# Mutating a minibinder against an FtsX extracellular domain-containing protein

The starting design is a 69-residue minibinder that lays its β-sheet against an FtsX extracellular domain-containing protein from Pirellulales.

Target sequence: MHVPRQFRLMTLLGTIAVAALAAGGARVWYEVKIAPQRADEAALAGREMRGVVARRSEASAWSGGGRRAVHLWFDEAVDFDAAASRLGELSAVASVQALGRQILPHAAAIQRGESDAVIDAWRRHPALREVLIDASVRGAPLGEVVELYDRDDLAMLQAALPGVKIVWMEVH

Starting design: SNFKVLEAQEPREADGLTIVKLSVYDKKEDREIPARIFASKKKVAVAFKGNSEELKDYLKDYYLKEIKQ

This is the structural model for those sequences.
């Protein structure tokens, strides 16, 4: 018994259509989930800003398997106000790391009821979910240890950035 | 050890302290942990999110074995 040519052709076309849909879906998924992260990493390399931290994740099929989160470190040598107010140009940055002396004055402006370009940019950011307060040295070399940030300062920053998780380094 | 240093910047000197900025991979939790080491002639302090004694010990040992030398 021969399988009719019509059935073989329809099976072939069906297989091709399924493969094309899977390939198209994978491409769209890559362009939505992965490509923005790679673009931000490349842009950071060209800006000489420090703090792209590769974060390895155990990915589900939906997260893209092994993709890295974009973390931006604001080094003390950078012009923080200029760089931080333009964070929106890096649409895939999920977390930032800044010194308290860099970011807390901006939160204080918001607490006083003023507008602030950095906080406004970070509030509008499509991907930012976390701010890590970096540890800083105070009072060295006279034996003073890195000062821990006070809870009122962290609460002020949290109020300035609702929906963003504020975390800090603890000194040990 | 459950930890591995992924990236460590060159040590910097400020205010009589050696400062190292680094990232540590936590193999057990499968995540990256930003960290700092601050060292003087007499003491070593480390900074990171949370209060893991294991990570504290790992970073202090890393400094003594890999950086101070």
């Amino acid at each position: 018994m021969h399988v009719p040519r019509q059935f073989r052709l329809m099976t072939l076309l069906g297989t091709i259509a399924v493969a094309a849909l899977a390939a198209g879906g994978a491409r769209v998924w890559y362009e939505v989930k992965i490509a923005p992260q790679r673009a931000d990493e490349a842009a950071l390399a060209g800006r000489e800003m420090r703090g792209v931290v590769a974060r390895r994740s155990e990915a589900s099929a939906w997260s893209g398997g092994g993709r890295r989160a974009v973390h931006l470190w604001f080094d003390e040598a950078v012009d923080f106000d200029a760089a931080a107010s333009r964070l929106g140009e890096l649409s895939a940055v999920a977390s930032v790391q800044a010194l308290g002396r860099q970011i807390l004055p901006h939160a204080a402006a918001i607490q006083r009821g003023e507008s602030d370009a950095v906080i406004d940019a970070w509030r509008r950011h499509p991907a930012l979910r976390e701010v890590l307060i970096d540890a800083s040295v105070r009072g060295a070399p006279l034996g003073e240890v890195v000062e821990l940030y006070d809870r009122d300062d962290l609460a002020m920053l949290q109020a300035a950035l609702p929906g963003v998780k504020i975390v800090w380094m603890e000194v040990h | 050890s459950n930890f591995k240093v992924l990236e460590a910047q060159e040590p910097r000197e400020a205010d009589g302290l050696t400062i190292v900025k680094l990232s540590v991979y936590d193999k057990k939790e499968d995540r990256e942990i930003p960290a700092r080491i601050f060292a003087s002639k007499k003491k070593v302090a480390v900074a990171f999110k949370g209060n893991s004694e294991e990570l504290k010990d790992y970073l202090k040992d890393y400094y003594l074995k890999e950086i101070k030398q």

All structures and binding effects here are computed, not measured.

The binder's fifth strand pairs with the target's C-terminal strand: binder V46 and F48 make backbone hydrogen bonds to target H172 and E170. Binder L17 and F38 meet a nonpolar loop patch around target V137. Binder R12, K21 and R36 form salt bridges with the target's acidic D75, E76 and D134.

Each candidate is compared with the parent sequence, the best design so far. Mutations always refer to the binder.

## 1. Q9K and K21N

Binder Q9 grazes target W73, while K21 rests on that ring and pairs with target D75 and E76. The candidate is predicted to bind about as well as the parent sequence, which stays.

K9 now meets target V52, and N21 keeps the tryptophan contact without the salt bridges. Those bridges may be dispensable, or K9 may offset their loss.

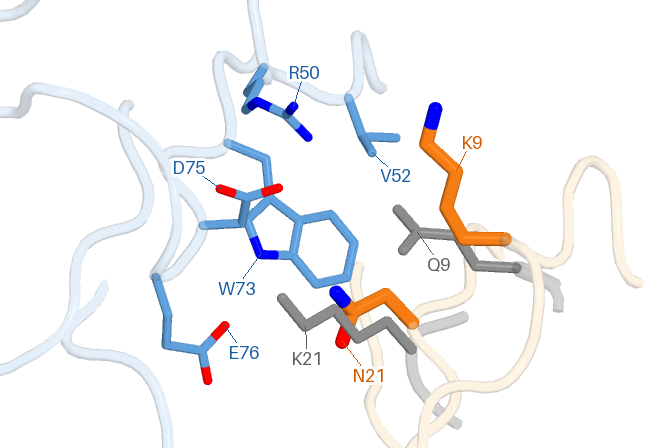
K21N and Q9K near target V52, W73, D75 and E76, with old side chains gray, new ones orange and target residues blue. In every panel, a dashed line is a polar contact in that particular model; the text counts only contacts that most of the models share.

## 2. F38M and G50Q

Binder F38, on strand 4, covers target A135 and V137, and the backbone of loop residue G50 hydrogen-bonds to target H172. The predicted effect on binding is strongly unfavorable.

The candidate cannot be placed reliably on the target. Losing a flat ring or glycine's backbone freedom could each be responsible.

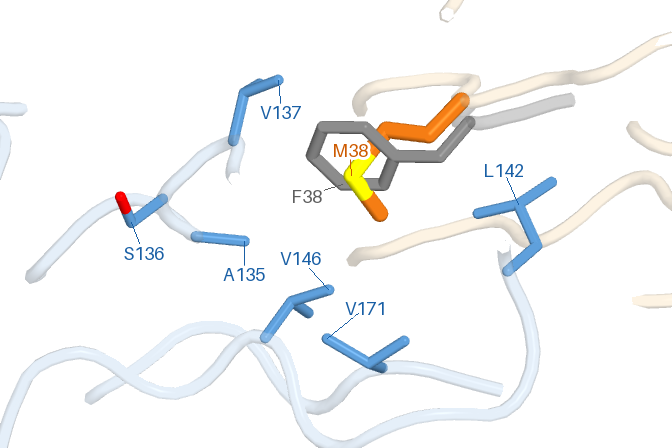
F38M beside target A135, S136 and V137.

## 3. R12E and R36E

Binder R12, on strand 2, pairs with target E76. R36, on strand 4, pairs with target D134 and touches M169. Against the parent sequence, the candidate is expected to lose heavily on binding.

No dependable pose emerges. Both mutations put an acid where the target is acidic, so repulsion is plausible, though their shares are unknown.

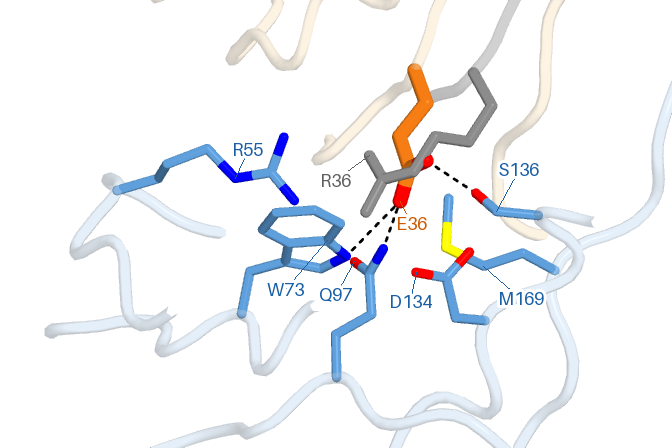
R36E near target Q97, D134 and M169.

## 4. F48V

Binder F48 bonds to the backbone of target E170 and leans against H172. Introduced into the parent sequence, F48V produces a predicted loss in binding.

Its placement is uncertain. Valine suits strands well, so the loss suggests that the phenyl ring itself matters.

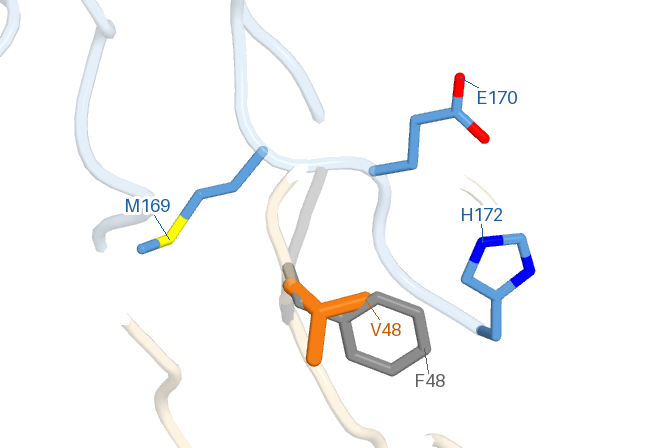
F48V beside target M169, E170 and H172.

## 5. G16Q and F48H

Binder loop residue G16 has no consistent target contact, while F48 lies along target E170 and H172. In the modelled complex, this variant binds far less favorably than the parent sequence.

There is no trustworthy pose to inspect. Histidine may be too polar to replace phenylalanine, but the loop mutation could also contribute.

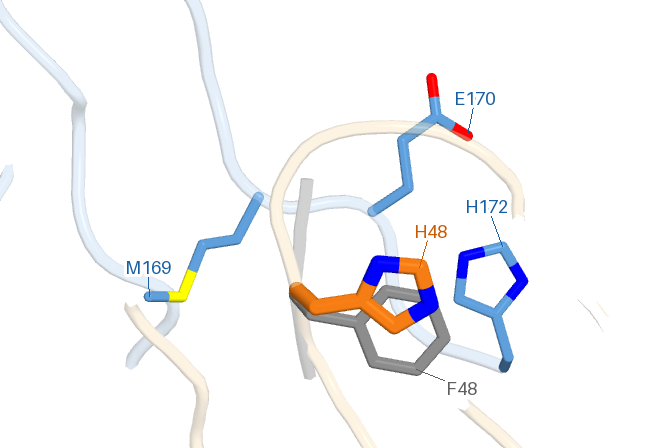
F48H with target M169, E170 and H172.

## 6. E32D and K49R

Binder E32, on strand 4, touches target R55. Loop residue K49 rests on target V167, near the like charge of K165. The candidate is predicted to be a stronger binder and becomes the parent sequence.

R49 keeps those neighbors and adds a salt bridge to target E130. D32 only brushes target R55 and R56, and binder P34 gains contact with target H71. Arginine's reach may explain the gain, but neither mutation is tested alone.

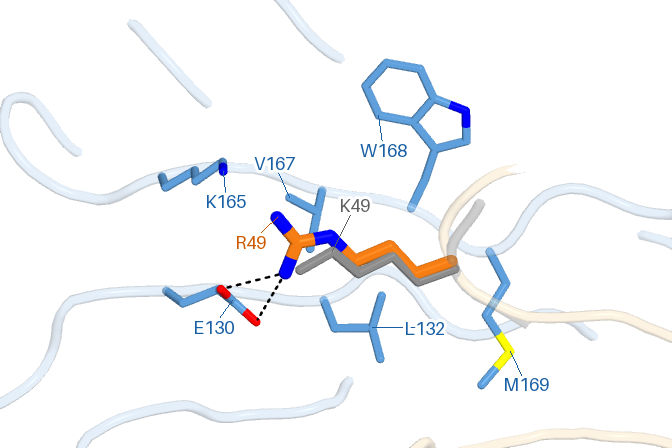
K49R among target E130, K165 and V167.

## 7. S23F and F48A

Binder S23, on strand 3, makes no lasting target contact, whereas F48 sits against target H172. The computed verdict on binding is strongly unfavorable.

The pose is unresolved. Given F48V, removing the ring is a reasonable suspect, and the pair says little about S23F itself.

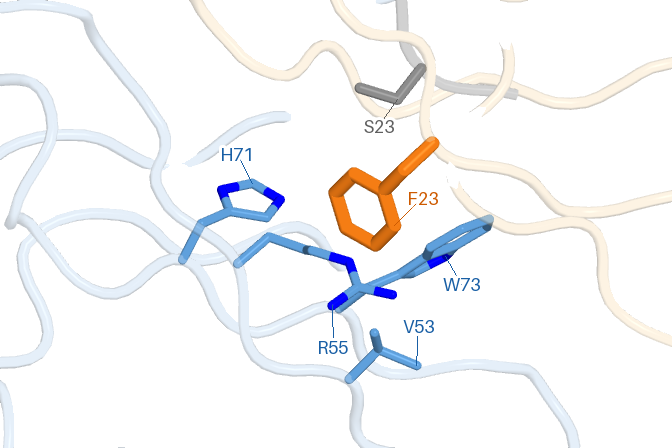
S23F near target V53, R55, H71 and W73.

## 8. K21M and A45N

Binder K21, on strand 3, contacts target W73, D75 and E76. A45, on strand 5, skims target V145, V171 and H172. The candidate is predicted to win on binding, and both mutations carry forward.

M21 gives up the salt bridges and lies across target W73 and Q97. N45 meets target V171 and hydrogen-bonds to the H172 backbone. Elsewhere, binder D15 gains target V137, while binder R36 loses target M169. Either mutation could supply the benefit, and the lysine's bridges again appear dispensable.

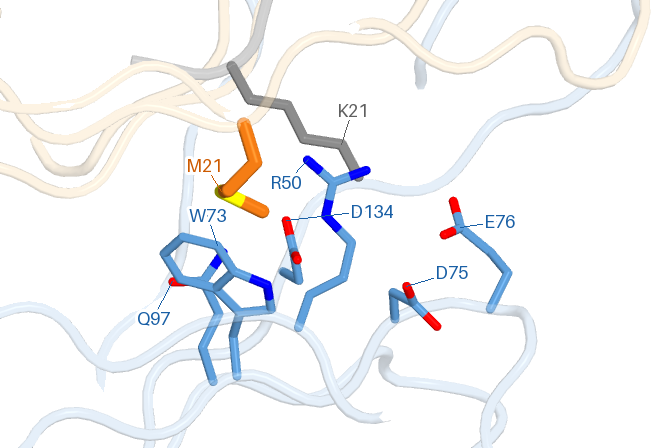
K21M among target W73, D75, E76 and Q97.

## 9. S23F

Binder S23 still has no steady partner on the target. On its own, S23F produces a predicted gain in binding and joins the parent sequence.

F23 reaches target R55 and H71, whose planar side chains probably suit an aromatic ring. This points to F48A as the liability in candidate 7: a helpful mutation can be masked by its companion.

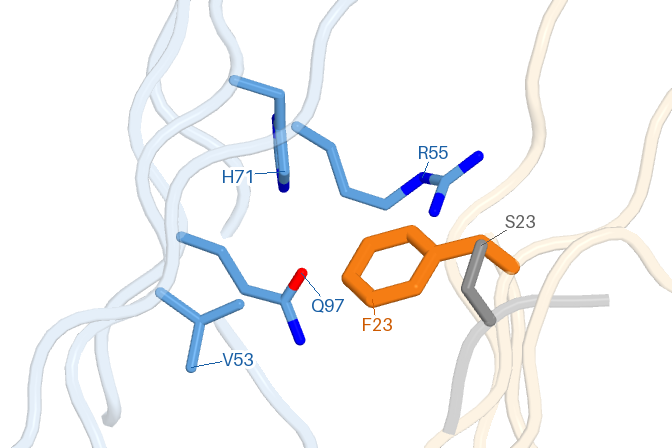
S23F beside target V53, R55, H71 and Q97.

## 10. F23Q and F38Y

Binder F23 contacts target R55 and H71, and F38 nestles among target A135, V137 and V145. The modelled variant binds much less favorably than the parent sequence.

Q23 touches target W73 instead. Y38 hydrogen-bonds to target D134 but leaves A135. Binder M21 and A47 also lose target Q97 and M169, respectively. The new hydrogen bond apparently cannot repay the disturbed packing.

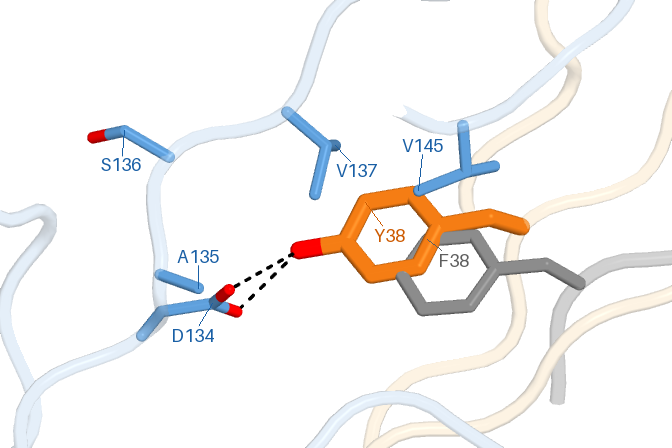
F38Y near target D134, A135, V137 and V145.

## 11. L17F and F38W

Binder L17, on strand 3, touches target V137 and G143, while F38 covers target A135, V137 and V145. The candidate is predicted to be a much weaker binder.

F17 shifts to target E144, W38 contacts target V137 and V171, and binder N45 loses its bond to target H172. Two larger side chains may overcrowd this patch.

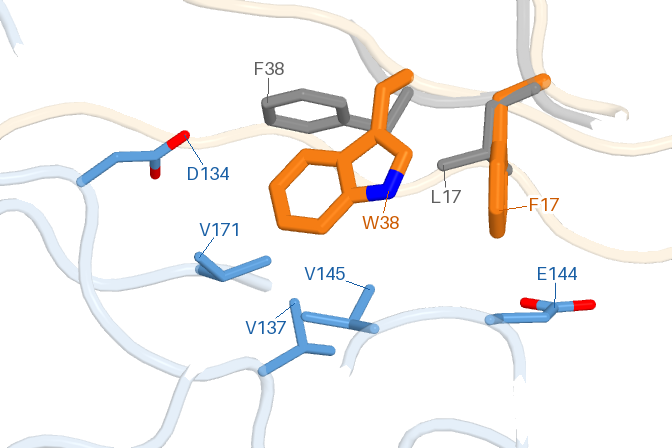
F38W and L17F near target V137, E144 and V171, with the old binder laid onto the new pose.

## 12. L6V and F48L

Binder L6, on strand 1, lies against target R55 and E58, and F48 against target H172. The prediction for binding is sharply unfavorable.

V6 only grazes target R55, while L48 keeps phenylalanine's contacts. Binder D32 gains a salt bridge to target R55, but binder M21, Y25 and D30 lose contacts with target Q97, E58 and S60, respectively. The interface seems to loosen, through either mutation or both.

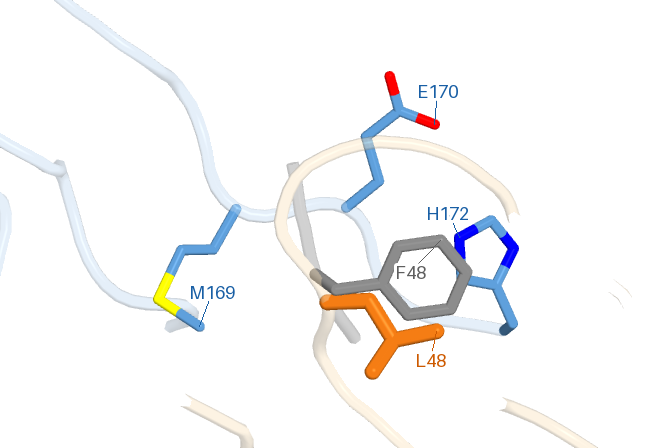
F48L beside target M169, E170 and H172.

## 13. A47N

Binder A47, on strand 5, tucks against target M169 and V171. Against the parent sequence, A47N is expected to lose on binding by a wide margin.

N47 hydrogen-bonds to the backbone of target M169 and E170 but leaves V171. Binder F38 and V46 gain contacts nearby, while binder L6 and Q9 lose theirs with target R55, E58 and W73. A larger, polar side chain may tilt the sheet.

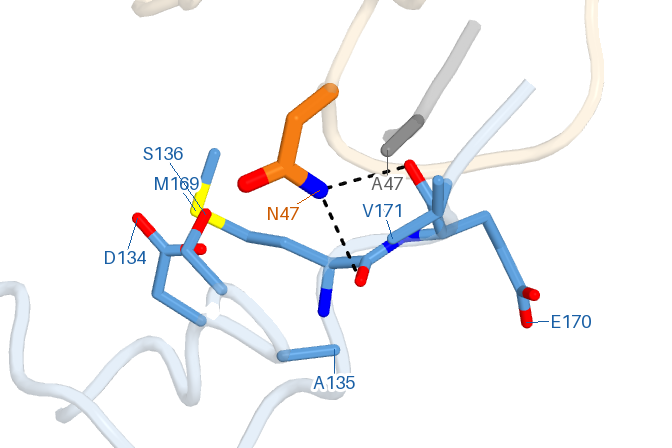
A47N among target D134, M169, E170 and V171.

## 14. L6F and M21F

Binder L6 touches target R55 and E58, and M21 spans target W73 and Q97. Together, the mutations produce a large loss in predicted binding.

F6 retains only target E58, and F21 only target W73. Rigid rings may fit less well than aliphatic chains at one or both sites.

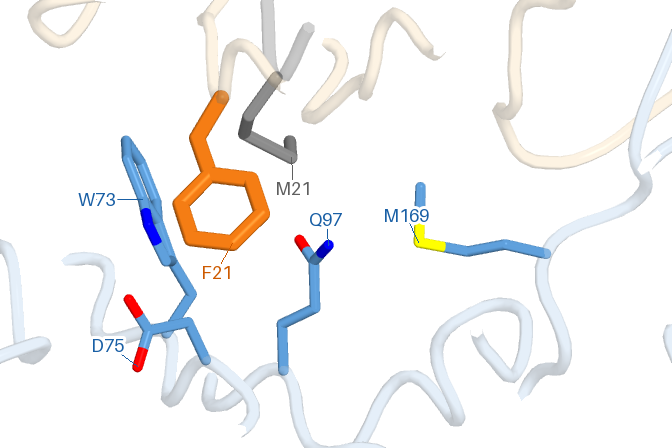
M21F near target W73, D75 and Q97.

## 15. F48Y and G50H

Binder F48 and G50 both engage target H172, and F48 also pairs with target E170. In the computed complex, this variant binds less favorably than the parent sequence.

Y48 and H50 preserve these interactions, and binder V46 adds contact with target H172. The contacts do not explain the loss.

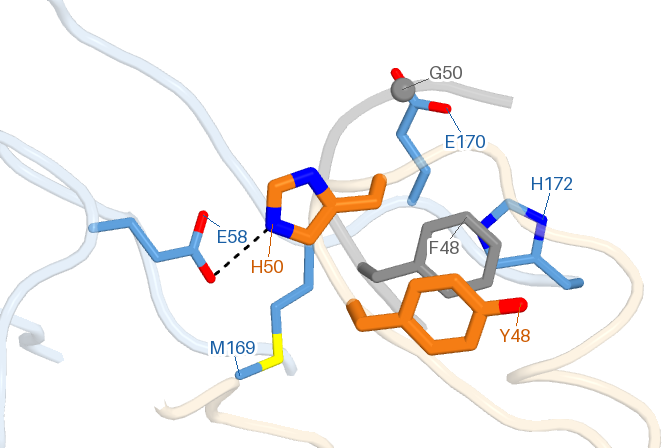
F48Y and G50H with target E58, M169, E170 and H172.

## 16. F48L

Binder F48, alongside target E170 and H172, now changes to leucine alone. The candidate is predicted to be a far weaker binder, so the parent sequence stays.

L48 keeps both partners, but binder Y25, D30 and A47 lose contacts with target E58, S60 and V171, respectively. Phenylalanine's shape may help seat the whole sheet, and F48L could suffice to explain candidate 12.

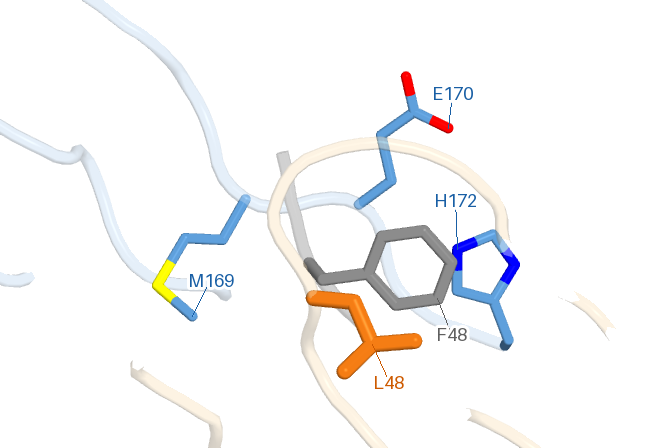
F48L near target M169, E170 and H172.

## What this target wants from a binder

The best design carries K21M, S23F, E32D, A45N and K49R. It has a confidently modelled interface and is predicted to bind far better than the start.

Final sequence: SNFKVLEAQEPREADGLTIVMLFVYDKKEDRDIPARIFASKKKVNVAFRGNSEELKDYLKDYYLKEIKQ

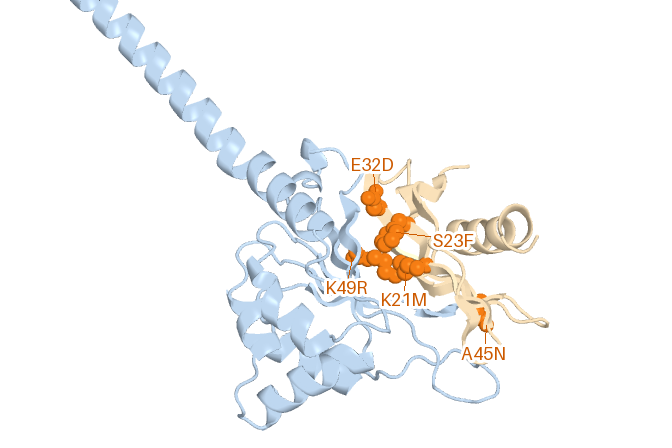
The final complex, with the target pale blue, the binder pale orange and side chains that differ from the start as orange spheres.

The predictions favor a binder strand paired with target E170 and H172, carrying a small alanine at 47 and phenylalanine at 48. They also favor phenylalanine at binder position 23, against target R55 and H71.

Paired mutations give less direct support for a flexible methionine at 21, a hydrogen-bonding asparagine at 45, and arginine at 49 reaching target E130, alongside aspartate at 32. They likewise favor keeping binder L17 and F38 on the nonpolar loop patch, and R12 and R36 opposite the target's acids.

The predictions argue against replacing binder F48, putting asparagine at 47, making both 12 and 36 acidic, or adding bulk at 17 and 38 or at 6 and 21. Extra hydrogen bonds appear to be a poor trade when they cost existing packing.